# Variants of an antibody Fv against FdhE

The starting design was an antibody Fv modelled against the formate dehydrogenase accessory protein FdhE from Bacillaceae. All structures and binding effects described here were predicted by computation, and none was measured.

Target sequence: MYPGAGCPACGEPVRLATLEEDGKKVIHCTRCLAQWNAKRLECAHCGNDDHKTILFLTIDGDAVSQIQVCEVCHGYIKIMDTRQYIEKPSAALLDVHSIHLDYVAQDNGYLAAAEKNDLH

Starting design: VH: EVQLLESGGGLVQPGGSLRLSCAASGFTFSNSNMSWVRQAPGKGLEWVSSILAVEDITYYADSVKGRFTISRDNSKNTLYLQMNSLRAEDTAVYYCAREYENKKRKYIREFVWGQGTTVTVSS VL: QAVLTQPASLSASPGASASLTCTLRSGLSVGSYYIYWYQQKPGSPPQYLLRYYSDSRKQQGSGVPSRFSGSKDASANAGILLISGLQSEDEADYYCMIFHNDAEVFGGGTKLTVL

Modelled complex:
């Protein structure tokens, strides 16, 4: 198992990050709500940091959402740019309201966090 | 239709400078990773540089690092390669390439290549 | 040792199949990479053919005939481009490529001759 996979507090697989001030990527645990900084171009699931194999999917008409995908482990994480929000939604609300991004990622062959952990 | 048209090649003396341009159309330029790849006469393909859609992060082959600068202007859909301190071994056809396209609900990692522009470095 | 090694040339008859290899150096595992393949005809830019990671994770380039396919030979640590039903127009240079250490790394290319 890759050290640093999942939430450092509770072990829950990572699903969501936000872009905060200065473009910092902050991962949010959807179970225990812990938050931590992460490198912009690193796979949260396998630690891959070969930057040309870390890609970002976008959806027409959605300027604040991205899907970061890894071509090494085929996992993904949803990224929300919350810098333009006056009142930021909770990570849980962002996760629930972004289910359509999960469908897009999985339709493109990328693995949900639960599937990756089960396949280990 | 995706189009990439390189320009700015020519004959230059060693130590000189040259700026290549690549005009892009037919895709969302700002959402694409872009590369320069060169091919010396009678030789194979050699990657030169890339610029990522995410935050315009740049990468360079060791052979050009410190001498070449990749950049782009998303308002003009144009990719650039500034080449300084040119050497004879930089003589090549320089190709602009798009590394991937993010289409509606689809991700396609498909390289599309331009026609190339020729750079000759000689005395 | 080069990162990717391709044989310099290969010949095959029309209608036959050609198997072009792209061998990764020791220390790299072919199972960890998408192998990208490009065709280049004289006087023309390269054209993307396909990429292959596994049978469930592969992509054919737009307009590329299905007689072009990718695979891997794990025991040889190599990516494979298979061209079946060879036609005279398949005579070209073929390059493999991987993304490795933030770089695009090309093989030296194989010149395919169709006799």

Residues are numbered sequentially along each chain, without an antibody numbering scheme. Heavy CDR3 lay across target Leu55 and Leu57, with heavy CDR2 beside target Arg40 and Leu41. Light CDR3 followed the target loop from Asp50 to Lys52, while other light residues met target Glu71 and His74. Each mutant was compared with the parent sequence, meaning the best design up to that point.

## Around target Lys52

The first mutant carried heavy p.Ser50Arg, replacing a CDR2 serine that hydrogen-bonded to target Lys52. The modelled interface deteriorated sharply, and no reliable pose emerged. A long, positive arginine probably crowded and repelled the lysine.

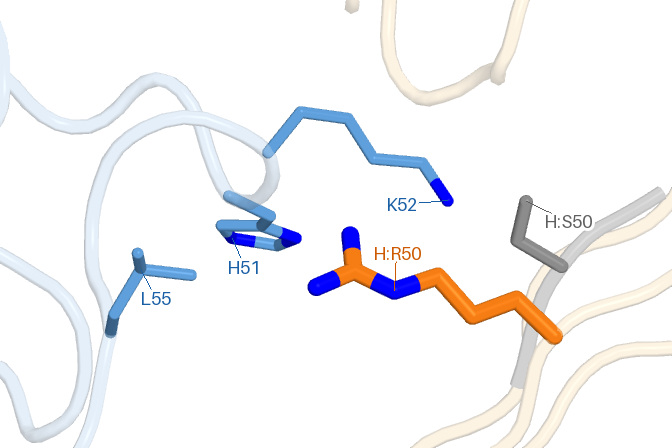
Heavy p.Ser50Arg, with the old side chain in gray, the new one in orange, and target His51, Lys52 and Leu55 in blue. Throughout, dashed lines are the polar contacts of just the one model drawn; a bond that most other predictions lack is treated as absent in the text.

In light CDR3, p.Ala103Trp replaced an alanine that only grazed target Lys52. This caused a large deterioration, leaving the Fv without a dependable placement. There may have been too little room for an indole ring.

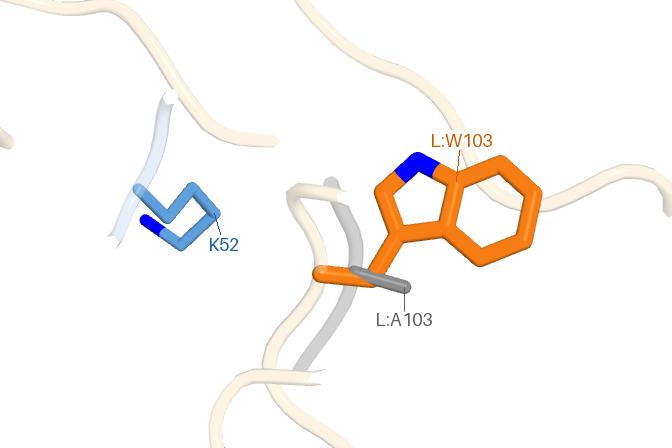
Light p.Ala103Trp, overlaid on the parent pose beside target Lys52.

## The target loops at Arg40 and Asp50

Heavy p.Val54Ile lengthened a CDR2 side chain that rested against target Leu41 and Phe56. The modelled interface held steady. Isoleucine kept the Phe56 contact but not the one with Leu41, so its extra carbon apparently offered no net benefit.

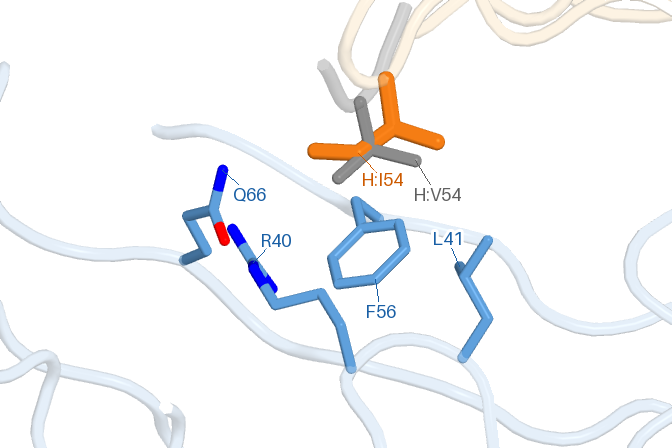
Heavy p.Val54Ile with target Arg40, Leu41, Phe56 and Gln66.

Light p.His100Glu put an acid in place of a CDR3 histidine that brushed target Asp50. The outcome was essentially unchanged. Glutamate also made only marginal contact, perhaps too little for repulsion to matter, while heavy Val54 lost its packing against target Leu41.

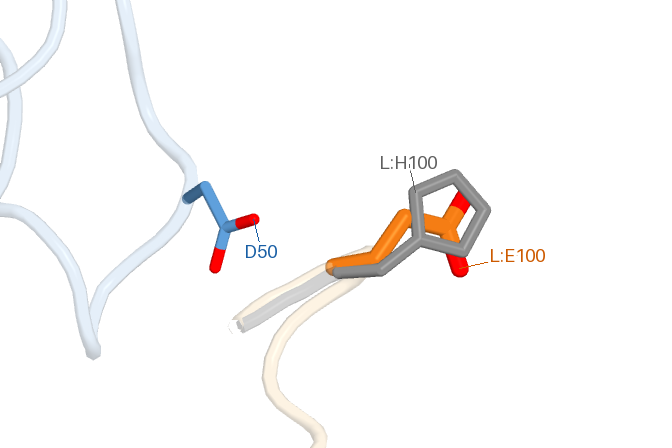
Light p.His100Glu beside target Asp50.

Heavy p.Glu55Tyr exchanged the CDR2 glutamate that formed a salt bridge with target Arg40. The modelled interface deteriorated severely. Loss of the charge pair or the bulk of the ring could have been responsible, but there was no trustworthy pose to distinguish them.

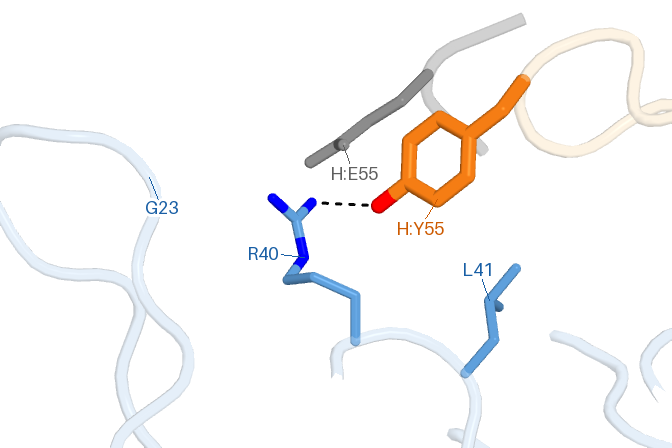
Heavy p.Glu55Tyr with target Gly23, Arg40 and Leu41.

## The CDR3 loops along target Asp49 to Thr58

Heavy p.Asn102Tyr altered a residue that lay against target Leu57 and Thr58 and hydrogen-bonded to the backbone and side chain of Thr58. The modelled interface neither improved nor deteriorated. Tyrosine preserved the packing and the backbone bond, and heavy Arg105 gained contact with target Val104, possibly offsetting the lost side-chain bond.

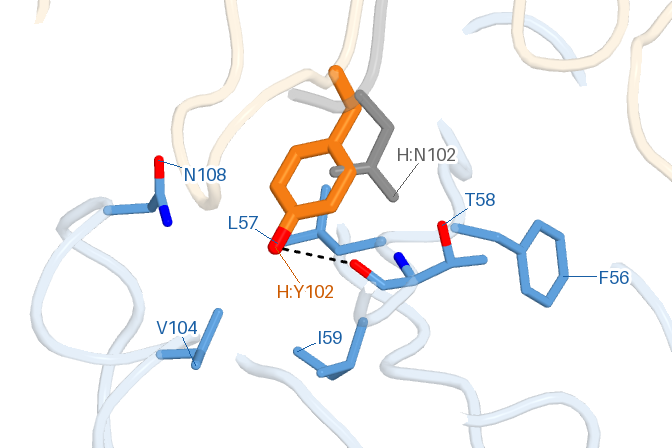
Heavy p.Asn102Tyr with target Phe56, Leu57, Thr58, Ile59, Val104 and Asn108.

Light p.Ala103Val returned to the alanine at the edge of target Lys52. A steep deterioration followed, and the complex could not be placed with confidence. Since valine and tryptophan both fared so poorly, this position probably needed a very small side chain.

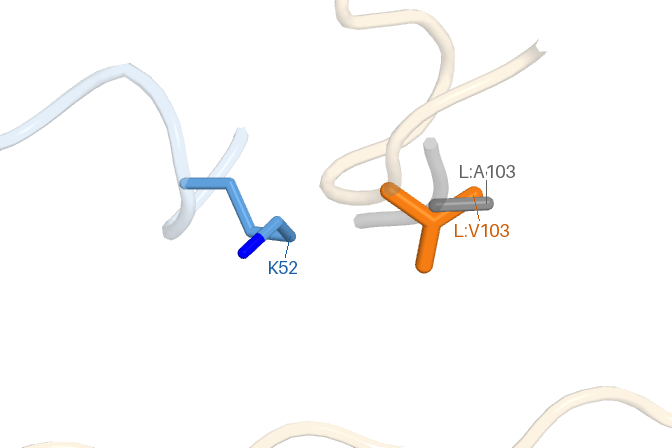
Light p.Ala103Val, overlaid on the parent pose beside target Lys52.

Heavy p.Tyr107Leu replaced a tyrosine that covered target Leu55 and Leu57, hydrogen-bonded to Glu71, and bonded through its backbone to Asn108. The modelled interface improved, and this mutant became the parent sequence. Leucine retained the packing and backbone bond but gave up the bond to Glu71.

Elsewhere, heavy Glu55 lost its salt bridge to target Arg40, light Tyr53 its bond to the target Val72 backbone, and light Asp102 its packing on target His51. An aliphatic side chain may have fitted the target leucines more comfortably, although the contacts alone did not explain the gain.

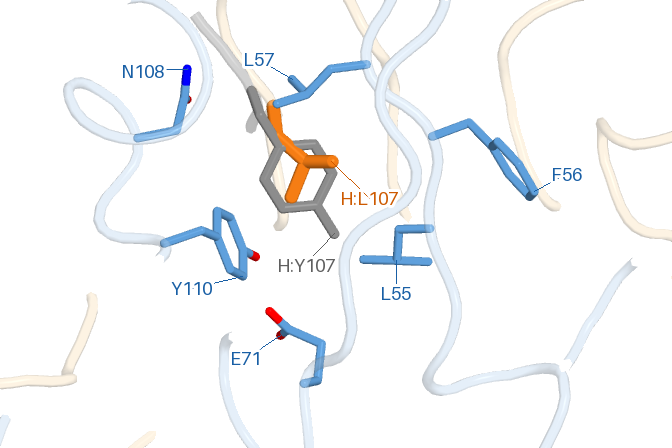
Heavy p.Tyr107Leu with target Leu55, Phe56, Leu57, Glu71, Asn108 and Tyr110.

Light p.Asp102Gly removed an aspartate that by now only skimmed target Asp49 and His51. The result was an improved interface model, and the edit joined heavy Leu107 in the parent sequence. The glycine backbone hydrogen-bonded to target Asp50 and His51, and heavy framework Trp47 settled against target Lys52. Removing a negative charge near the target's aspartates plausibly let the loops fit together more closely.

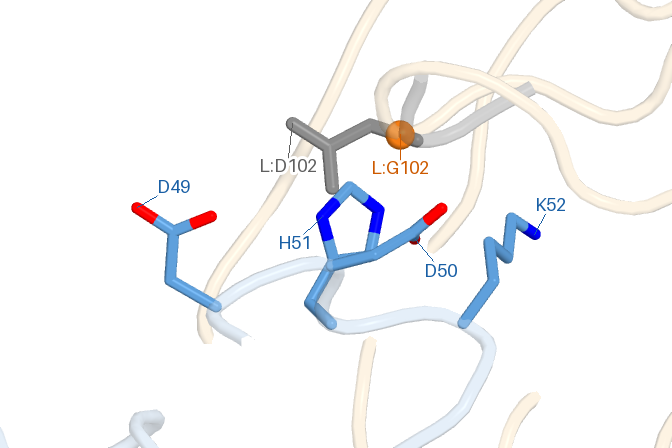
Light p.Asp102Gly with target Asp49, Asp50, His51 and Lys52.

## Side chains facing target His51, Lys52 and Glu71

Heavy p.Tyr59Phe took the hydroxyl off a CDR2 ring that leaned on target His51. This made little difference to the modelled interface. Phenylalanine kept the same contact, suggesting that the ring was sufficient.

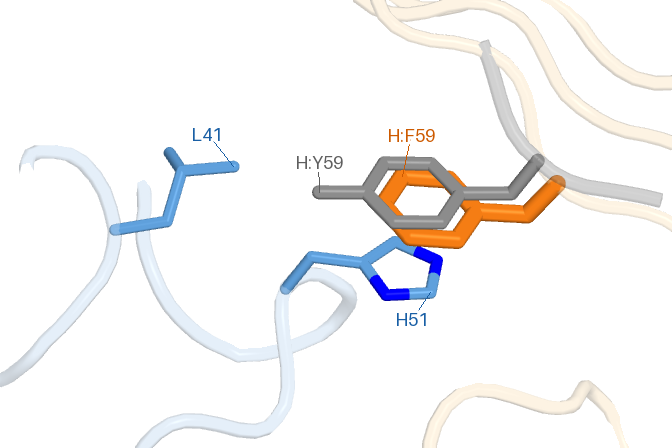
Heavy p.Tyr59Phe with target Leu41 and His51.

Light p.Glu104Arg reversed the charge of a CDR3 residue that lay alongside target Lys52 and formed a salt bridge with it. The modelled interface deteriorated greatly, with no credible pose. The likeliest cause was that attraction to the lysine had become repulsion.

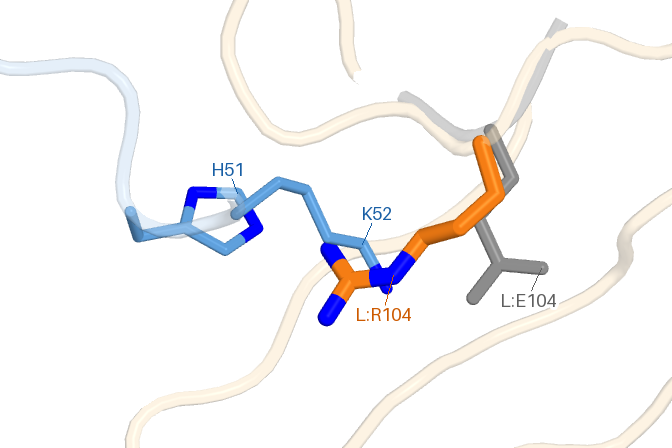
Light p.Glu104Arg, overlaid on the parent pose with target His51 and Lys52.

Heavy p.Arg109His shortened a CDR3 residue that packed against target Leu55 and paired with the charge of Glu71. The interface prediction stayed about level. Histidine scarcely reached target Leu55, Glu71 and Tyr110, but light Tyr53 regained its bond to the target Val72 backbone. That bond may have compensated, or the salt bridge may have contributed little.

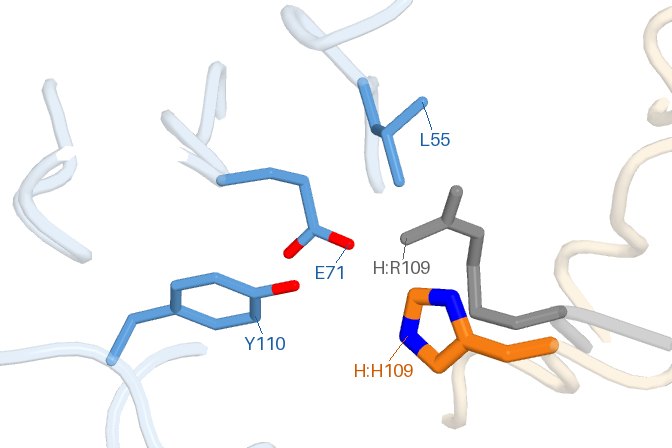
Heavy p.Arg109His with target Leu55, Glu71 and Tyr110.

## Light CDR3 and heavy CDR2

Light p.Phe99Tyr added a hydroxyl to a ring nestled against target Lys52 and Thr53. The modelled interface deteriorated. The pose shifted, and tyrosine instead met target Asp49, Asp50 and His51. Heavy Trp47 and Ser50 lost their contacts with target Lys52, and heavy Asn102 its packing on target Leu57.

New contacts from heavy Val54 to target Leu41, and from light Tyr34 to target Thr53 and the Glu71 backbone, did not make up the difference. The hydroxyl probably could not fit into the original arrangement around the lysine.

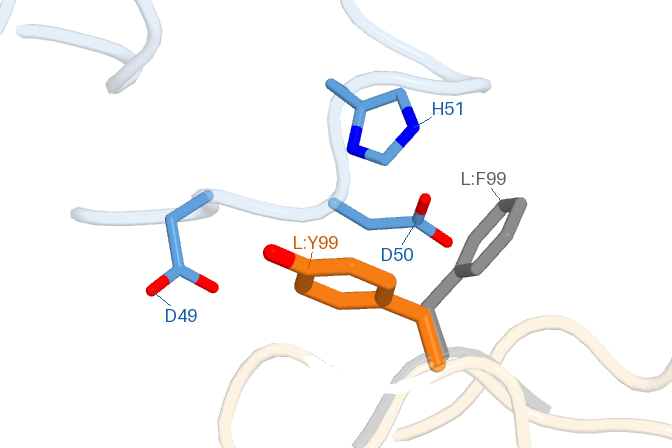
Light p.Phe99Tyr with target Asp49, Asp50 and His51, the parent Fv overlaid on the new pose.

Light p.Gly102Lys placed a long, positive side chain on the glycine whose backbone bonded to target Asp50 and His51. The modelled interface was comparable, so glycine stayed. Lysine lay against target Asp49, Asp50 and His51 and kept the backbone bond to Asp50. This suggested that shedding the acid had mattered more than glycine's size or flexibility.

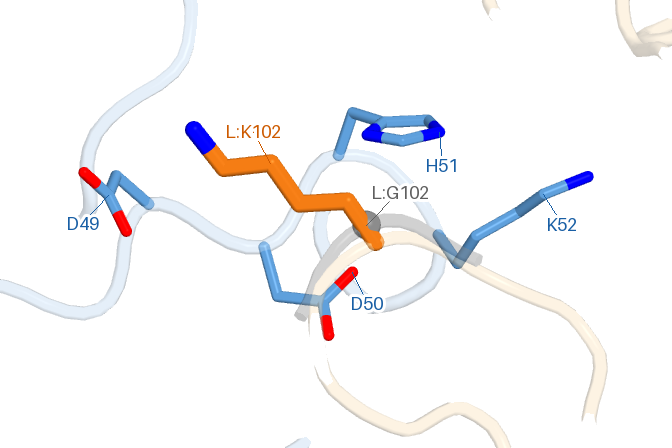
Light p.Gly102Lys with target Asp49, Asp50, His51 and Lys52.

Heavy p.Ile57Asn substituted a polar amide for an isoleucine that, in this parent sequence, only just reached target Leu41. The modelled interface improved, and the edit was kept. Asparagine touched Leu41 just as lightly, so its contacts offered no explanation. A polar residue may simply have suited a partly exposed position.

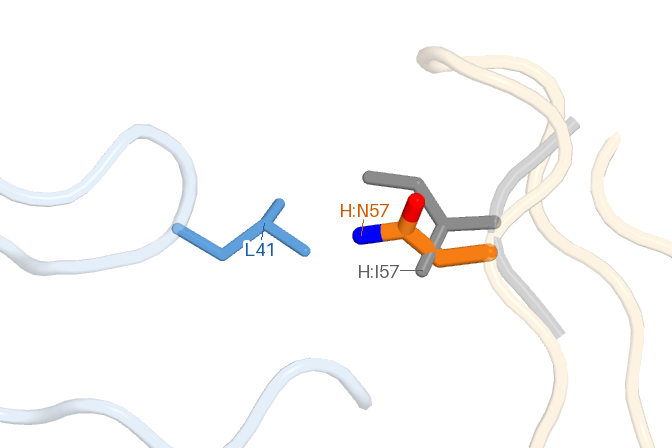
Heavy p.Ile57Asn beside target Leu41.

## The whole interface

The best design combined heavy p.Tyr107Leu, light p.Asp102Gly and heavy p.Ile57Asn. Its modelled interface was greatly improved over the start and was predicted with confidence. The salt bridge from heavy Glu55 to target Arg40 was present again.

Final design: VH: EVQLLESGGGLVQPGGSLRLSCAASGFTFSNSNMSWVRQAPGKGLEWVSSILAVEDNTYYADSVKGRFTISRDNSKNTLYLQMNSLRAEDTAVYYCAREYENKKRKLIREFVWGQGTTVTVSS VL: QAVLTQPASLSASPGASASLTCTLRSGLSVGSYYIYWYQQKPGSPPQYLLRYYSDSRKQQGSGVPSRFSGSKDASANAGILLISGLQSEDEADYYCMIFHNGAEVFGGGTKLTVL

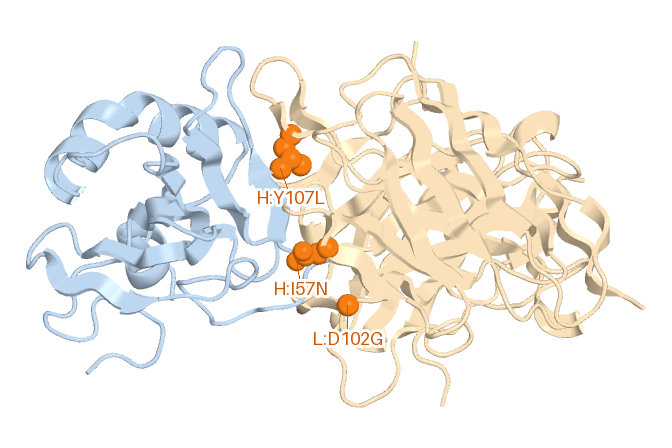
The final complex, with the target in pale blue, the Fv in pale orange, and side chains that differ from the start as orange spheres.

The predictions favored a snug, acidic enclosure for target Lys52. Heavy Glu99 and light Glu104 supplied the charge, heavy Ser50 a small hydrogen-bonding partner, and heavy Trp47 and light Phe99 the aromatic walls. They also favored leucine at heavy 107 over target Leu55 and Leu57, a non-acidic residue at light 102, and polar asparagine at heavy 57. Hydrophobic heavy Val54 and acidic heavy Glu55 complemented target Phe56 and Arg40, while light Tyr34 and Arg51, never varied, engaged target His74 and Glu71.

The changes to avoid, according to the models, were arginine at heavy 50 or light 104, added bulk at light 103, and tyrosine at light 99 or heavy 55. Most of these lay around target Lys52, the part of the interface that appeared least tolerant of change.